Reshaping a minibinder against an IS110 family transposase

A phenylalanine sits on a target helix amid histidines and arginines, offering a greasy ring on an otherwise largely polar surface. This site belongs to an IS110 family transposase from Actinomycetes, and the sequence may represent just one domain.

Target: PGGEIYLSFPGLGNRLAARIAGEIGDHIEQFNSPNALQCYAGTAPVTRRSGRSELVVARRLAHNRYLGAAVHQWAFCSLRRSRWARAFYDTKIANGKSHHSALRALANRWLEILWHCLTHTVRYDETVHIRNLHTQPAA

The starting binder had 64 residues, with two helices and a loop at its tail facing the site.

Starting design: MTKEEKREIKEAFFKGLVEAQDEFVKAGKSEKEEELFLDLVDEAFDLGAKVYAAYAGEEEDDFF

This is the structural model for those sequences.
């Protein structure tokens, strides 16, 4: 039902889109926020409480590992298809992040955008996305 | 295997794959060649996770 939305994203071919759609399911409303979807995929930072410490990021928390793997691959594939995605990735690398971490951060951002597109039943549009990044007024 | 060595294995894979994709783009490959590349990417990610699990003594999902 939403297959055309998935296929509108850079780096999402038929097989990868089907994998991601299959793990998310037909009812995006079950995820009340982009963060809910991100946590389900395991791409969002995880805070572990230990007294006053909140800095541990771990892969030990329950998440959908198949979705996580697929969106990581999506982030990789998007690097050749999306100018902003490559810039996002390159910025992370320039700031000292590993290649793995940069891709995971990109995957996390793609899930946020995907959640919005699925929720509002709109296809992804790179021009609109770039415009939104640049529409913050100076005043 | 140390925590740092595990990270180095993972970094080598992802860095290498990104570099390979960049070279593919520079070569200006056809649509048919791009479809083959996407199939190979599927295989590379699956193999990478299995190799990481085997050598690092971790679960496959720790690769991602």
């Amino acid at each position: 039902p939403g297959g055309e939305i998935y296929l509108s994203f850079p780096g999402l071919g038929n097989r990868l889109a089907a994998r991601i759609a299959g793990e998310i399911g037909d009812h995006i409303e079950q995820f009340n926020s982009p963060n809910a979807l991100q946590c389900y995929a395991g791409t969002a930072p995880v805070t572990r409480r230990s007294g006053r410490s909140e800095l541990v990021v771990a892969r030990r928390l329950a998440h959908n590992r198949y979705l996580g793997a697929a969106v990581h691959q999506w982030a990789f594939c998007s690097l050749r298809r999306s100018r902003w995605a490559r810039a996002f990735y390159d910025t992370k690398i320039a700031n000292g992040k590993s290649h793995h971490s940069a891709l995971r951060a990109l995957a996390n951002r793609w899930l946020e955008i995907l959640w919005h597109c699925l929720t509002h039943t709109v296809r992804y549009d790179e021009t609109v996305h770039i415009r939104n990044l640049h529409t913050q007024p100076a005043a | 295997m140390t925590k740092e060595e595990k990270r180095e294995i993972k970094e080598a894979f992802f860095k290498g794959l990104v570099e390979a994709q960049d070279e593919f783009v520079k070569a200006g490959k056809s649509e048919k060649e791009e479809e083959l590349f996407l199939d190979l990417v599927d295989e590379a990610f699956d193999l990478g996770a299995k190799v990481y699990a085997a050598y690092a003594g971790e679960e496959e999902d720790d690769f991602f």

All structures and binding effects here came from computation, with no measurement behind them. Each variant was made from the best design so far and compared with it.

The first variant, E34Y+E43L+D61S, was favored by the calculation. On the binder's second helix, Glu34 had formed salt bridges with target Arg80 and Arg81. Tyr34 lay against Arg80 instead, while binder Glu31 took over the bridges, so the arginines may have gained an aromatic neighbor without losing charge compensation. Leu43 had no steady contact, and Ser61 only grazed target Arg65. All three replacements were carried forward, though none could be credited alone.

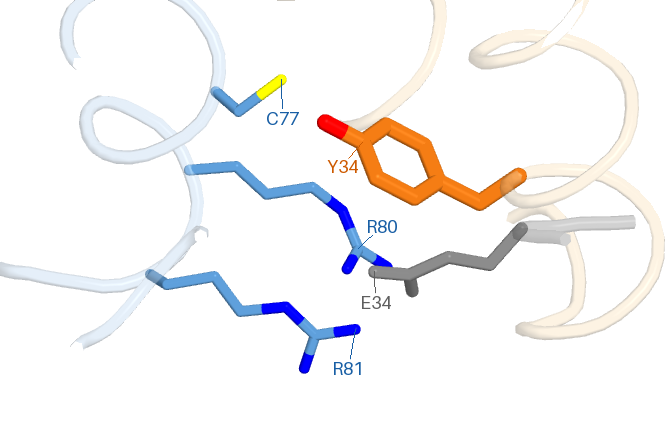
E34Y beside target Arg80 and Arg81, with the old side chain gray, the new one orange and target residues blue. In every panel, a dashed line is a polar contact in that particular model; the text follows the consensus of the predictions, so the two can differ.

The calculation favored F14W+D39E+D42N. On the first helix, Phe14 had touched target His99, His100 and Leu103; Trp14 exchanged His99 for His72, and its broader ring plausibly filled that space better. The other replacements gave up salt bridges to target Arg15 and a hydrogen bond to target Gln73, apparently a tolerable loss. All three were kept.

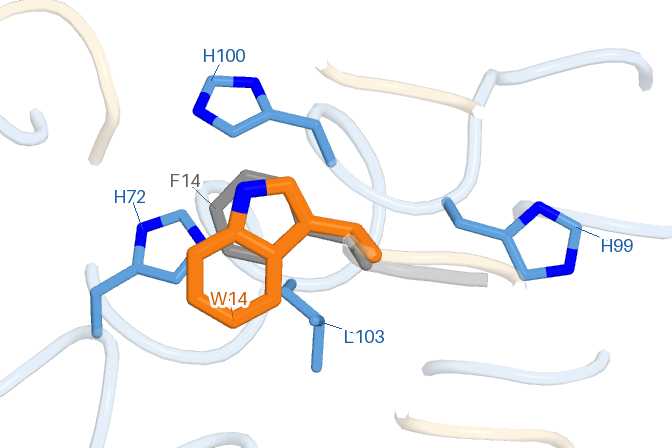
F14W among target His72, His99, His100 and Leu103.

W14Y was disfavored. Tyr14 retained target His100 and Leu103 but traded His72 for His99. Although new contacts appeared along the binder's second helix, this lone replacement suggested that tryptophan suited the position better than a smaller ring.

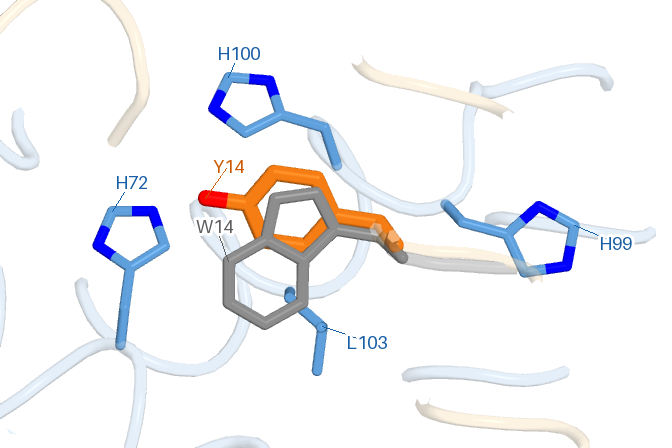
W14Y among target His72, His99, His100 and Leu103.

K10T+Q21L+E39D was strongly disfavored by the calculation. Binder Gln21 had hydrogen-bonded to the backbone of target Phe76. Leu21 touched more of the target, adding Leu79 and Arg80, but its hydrocarbon side chain could not make that bond, a possible source of the penalty. Thr10 still met target His100, and position 39 remained without a steady partner.

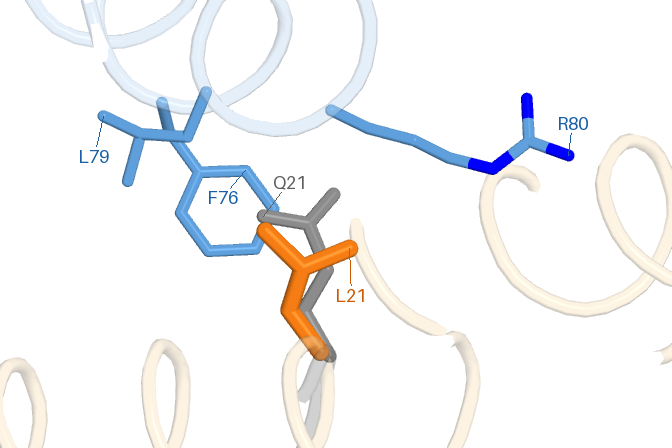
Q21L near target Phe76, Leu79 and Arg80.

K10R, by itself, was favored. Like the lysine, Arg10 rested against target His100, and the backbone of binder Phe64 gained a hydrogen bond to that histidine. Arg10 also came close to the like charge of target Arg104, so the contacts did not fully explain the result. The replacement joined the best design so far.

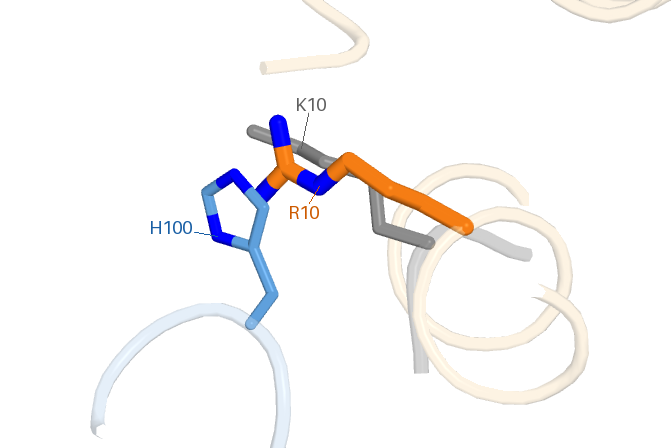
K10R next to target His100.

The calculation strongly disfavored L17A+D22A+F64P, and the binder could not be placed reliably. Leu17 had covered target Phe76, Asp22 had paired with target Arg86, and the terminal Phe64 had nestled against target Ala69, His72 and Gln73. The replacements removed hydrophobic bulk, a charge and a ring together, leaving the blame unassigned.

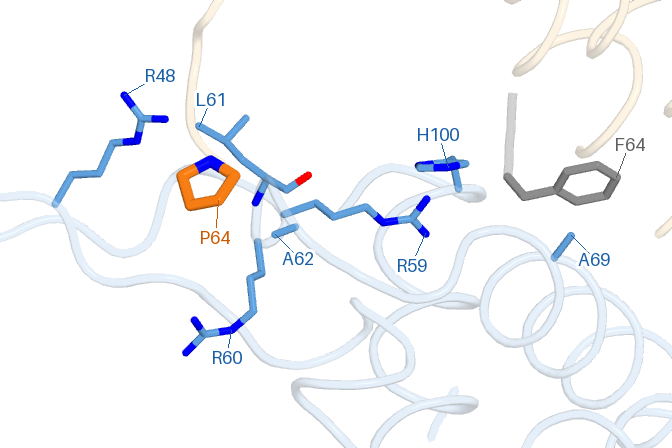
F64P laid onto the earlier design's pose, near target Arg59, Ala69 and His100.

W14F+Y34E+S61E was also heavily disfavored. Phe14 reached all of the tryptophan's partners, including target His72, so contact with that histidine was evidently no guarantee of success. Glu34 reclaimed target Arg80 and Arg81, but binder Glu31 lost both. Glu61 stayed against target Arg65 without the backbone hydrogen bond that Ser61 by then made to target Arg59.

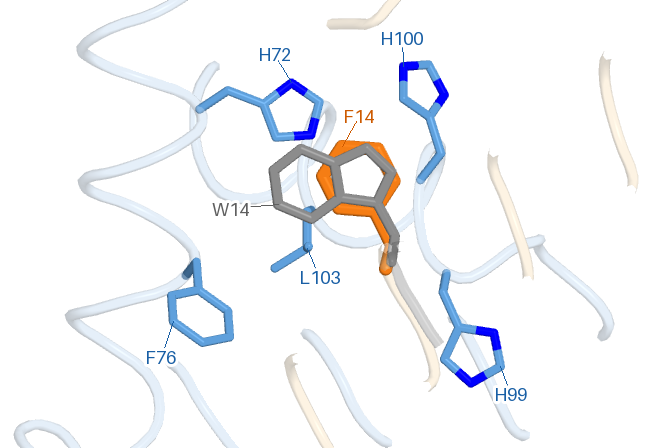
W14F among target His72, Phe76, His99, His100 and Leu103.

Restoring starting residues with R10K+W14F+Y34E was strongly disfavored by the calculation. Lys10 still touched target His100, Phe14 swapped target His72 for His99, and Glu34 again bridged the arginines while binder Glu31 lost target Arg80. This variant and the previous one shared W14F+Y34E, which pointed to the value of Trp14, Tyr34 or both.

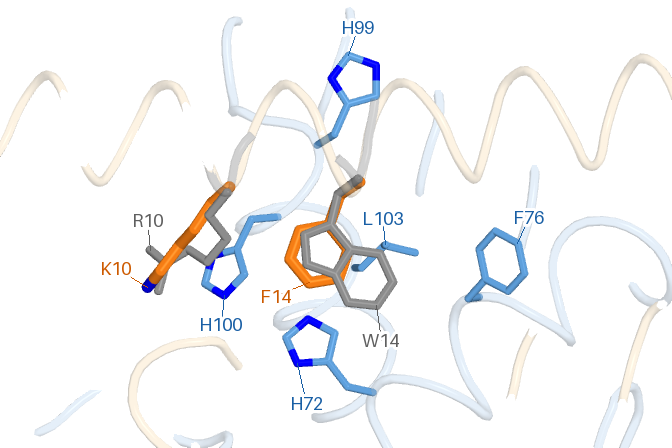
W14F and R10K near target His72, His99, His100 and Leu103.

The single replacement F45H was disfavored. From the second helix, Phe45 had leaned on target Gln73 and Phe76. His45 gained a hydrogen bond to Gln73 but let go of Phe76, suggesting that a polar bond was poor compensation for contact between nonpolar rings.

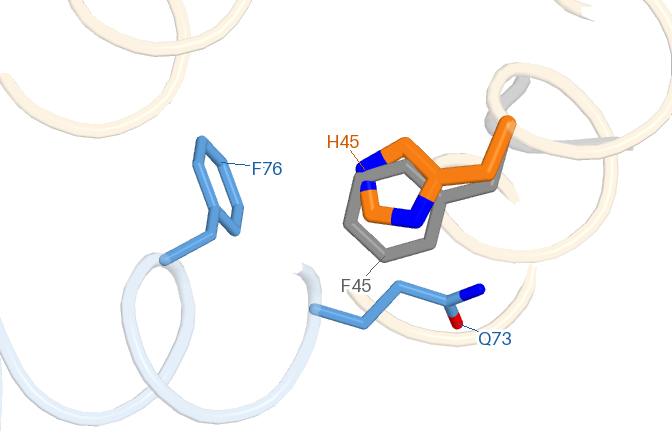
F45H beside target Gln73 and Phe76.

V18G+Q21F+Y34I was disfavored by a wide margin and yielded no trustworthy binding arrangement. Binder Val18 had fitted against target Phe76, Leu79 and Tyr89. Glycine offers no side chain to that hydrophobic patch and tends to destabilize helices. Phe21 could not supply the glutamine's hydrogen bond, and Ile34 had no ring for target Arg80, so any of the three might have contributed.

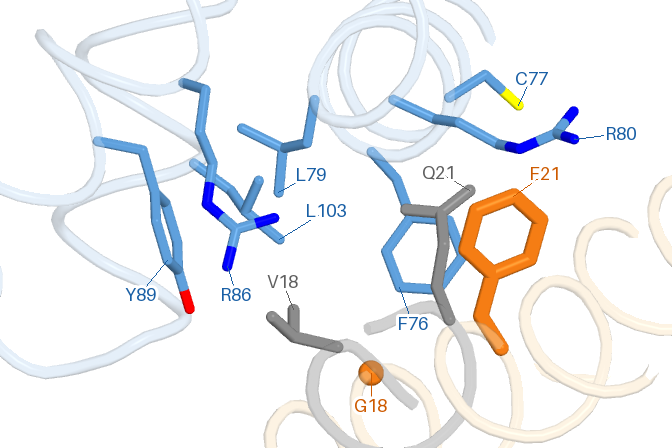
Q21F and V18G near target Phe76, Leu79, Arg80 and Tyr89.

The calculation strongly disfavored F64L. Leu64 preserved contact with target Ala69 and the backbone hydrogen bond to His100, but lost His72, Gln73 and the bond to Arg59. Binder Phe45 also slipped off target Phe76. Hydrophobicity alone seemed insufficient at the tail, where a flat ring may have held the loop in place.

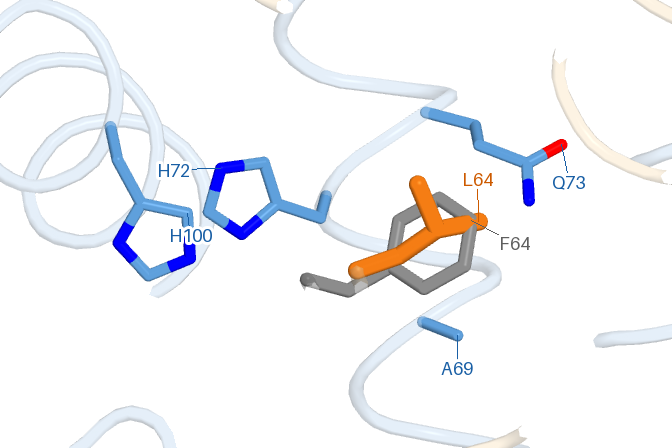
F64L among target Ala69, His72, Gln73 and His100.

E31Y+Y34I+F63Q was heavily disfavored, with the binder's position left uncertain. Binder Phe63 had only brushed target His100. The other replacements removed both the acid that paired with target Arg80 and Arg81 and the ring at position 34 that lay on Arg80, making that region the likelier cause.

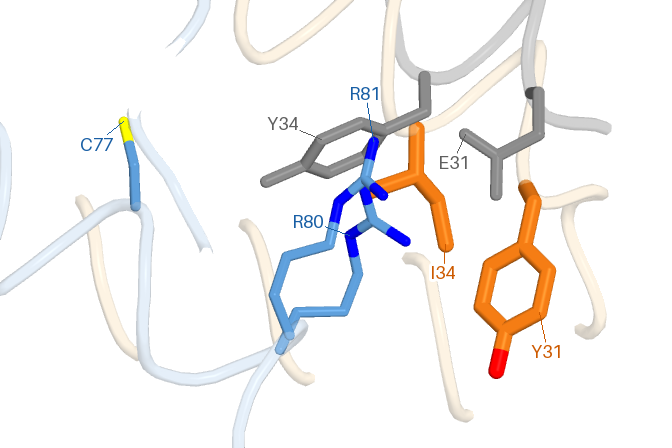
E31Y and Y34I near target Cys77, Arg80 and Arg81.

R10H+S61Q+F64S was strongly disfavored too, and no dependable model of the complex emerged. It altered the residue resting on target His100 and both tail residues that bonded to target Arg59. Losing the Phe64 ring may have been enough, given the result with leucine, but this variant could not establish that.

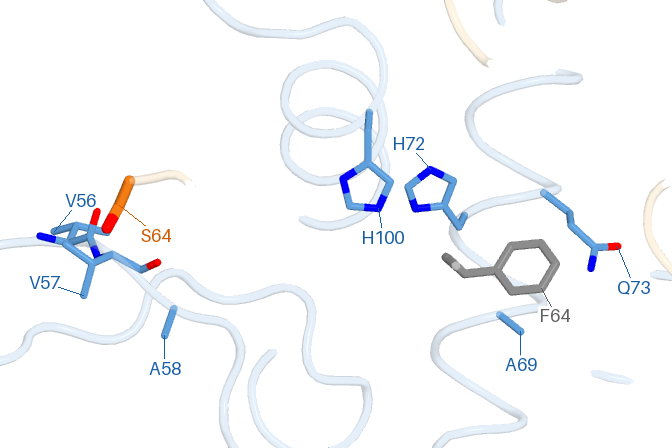
F64S laid onto the earlier design's pose, near target Ala69, His72, Gln73 and His100.

L17R on its own was strongly disfavored by the calculation. Arg17 still touched target Phe76, and binder Leu38 gained contact with it, but binder Phe45 lost both Phe76 and Gln73. A long, charged side chain probably disrupted the nonpolar cluster around the target's ring.

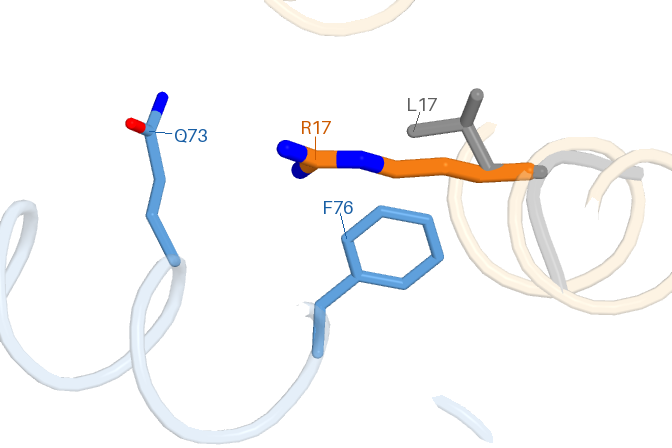
L17R beside target Gln73 and Phe76.

The calculation heavily disfavored D22F+V25L+F45Y. Phe22 spread over target Leu79, Arg86 and Tyr89 at the cost of the Arg86 salt bridge, while Leu25 met target Arg80 as valine had. Tyr45 hydrogen-bonded to the backbone of target His72 and left Phe76, echoing His45. Elsewhere, binder Glu11 lost a hydrogen bond to target His99. The new contacts apparently did not repay these losses.

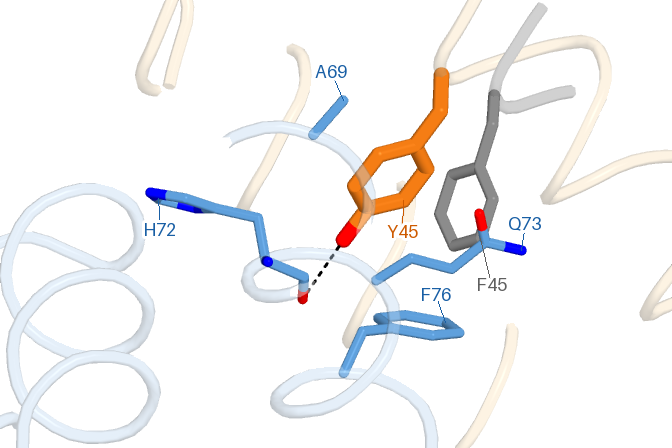
F45Y among target Ala69, His72, Gln73 and Phe76.

The chemically conservative D22E+V25L+S61A was disfavored. Glu22 kept the salt bridge to target Arg86, and Leu25 stayed on Arg80. Ala61 touched target Arg65 but lacked the backbone bond to Arg59, and binder Val18 shifted from target Leu79 to His99. Small displacements may have been responsible, though no replacement was isolated.

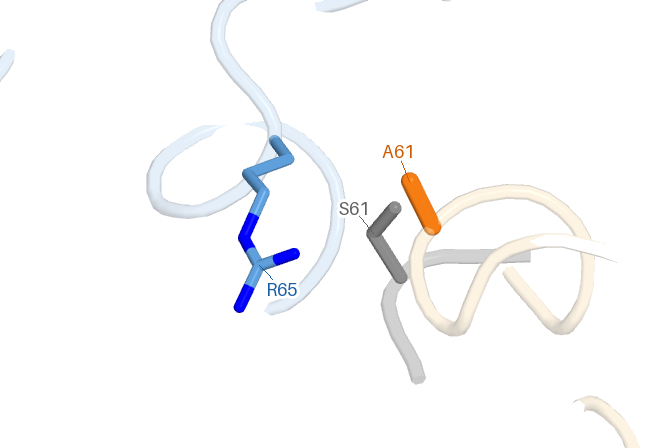
S61A next to target Arg65.

The best design overall was therefore the one completed by K10R, which the calculation strongly favored over the start. It carried K10R+F14W+E34Y+D39E+D42N+E43L+D61S, and its interface was predicted with confidence.

Final design: MTKEEKREIREAFWKGLVEAQDEFVKAGKSEKEYELFLELVNLAFDLGAKVYAAYAGEEESDFF

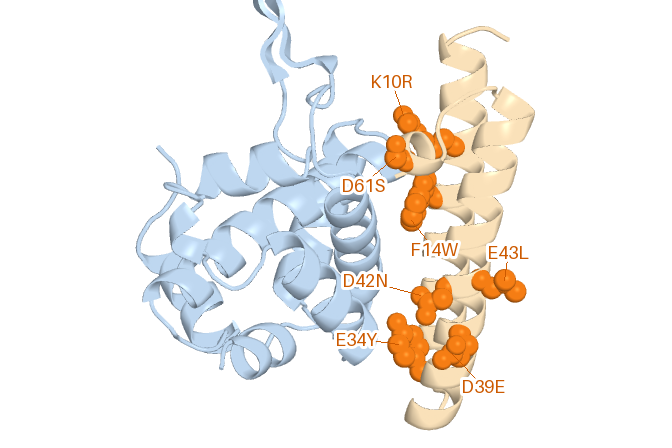
The final complex, with the target pale blue, the binder pale orange and side chains that differ from the start as orange spheres.

For this target, the predictions favor a nonpolar collar around its Phe76, built from binder Leu17, Val18, Val41 and Phe45, with Gln21 bonding to the adjacent backbone. They favor tryptophan at binder position 14 against target His72, His100 and Leu103, arginine at 10 beside His100, and phenylalanine at 64 against Ala69, His72 and Gln73. Binder Glu11 also hydrogen-bonded to target His99, though it was never replaced.

At the arginine-rich edge, the favored arrangement has binder Asp22 facing target Arg86, Glu31 facing Arg80 and Arg81, and Tyr34 lying on Arg80, with Ser61 in the tail near Arg59 and Arg65. Those preferences are less certain, since they came from combined replacements. The predictions most clearly argue against a positive charge at binder position 17, a more polar ring at 45, a smaller ring at 14 and loss of the ring at 64.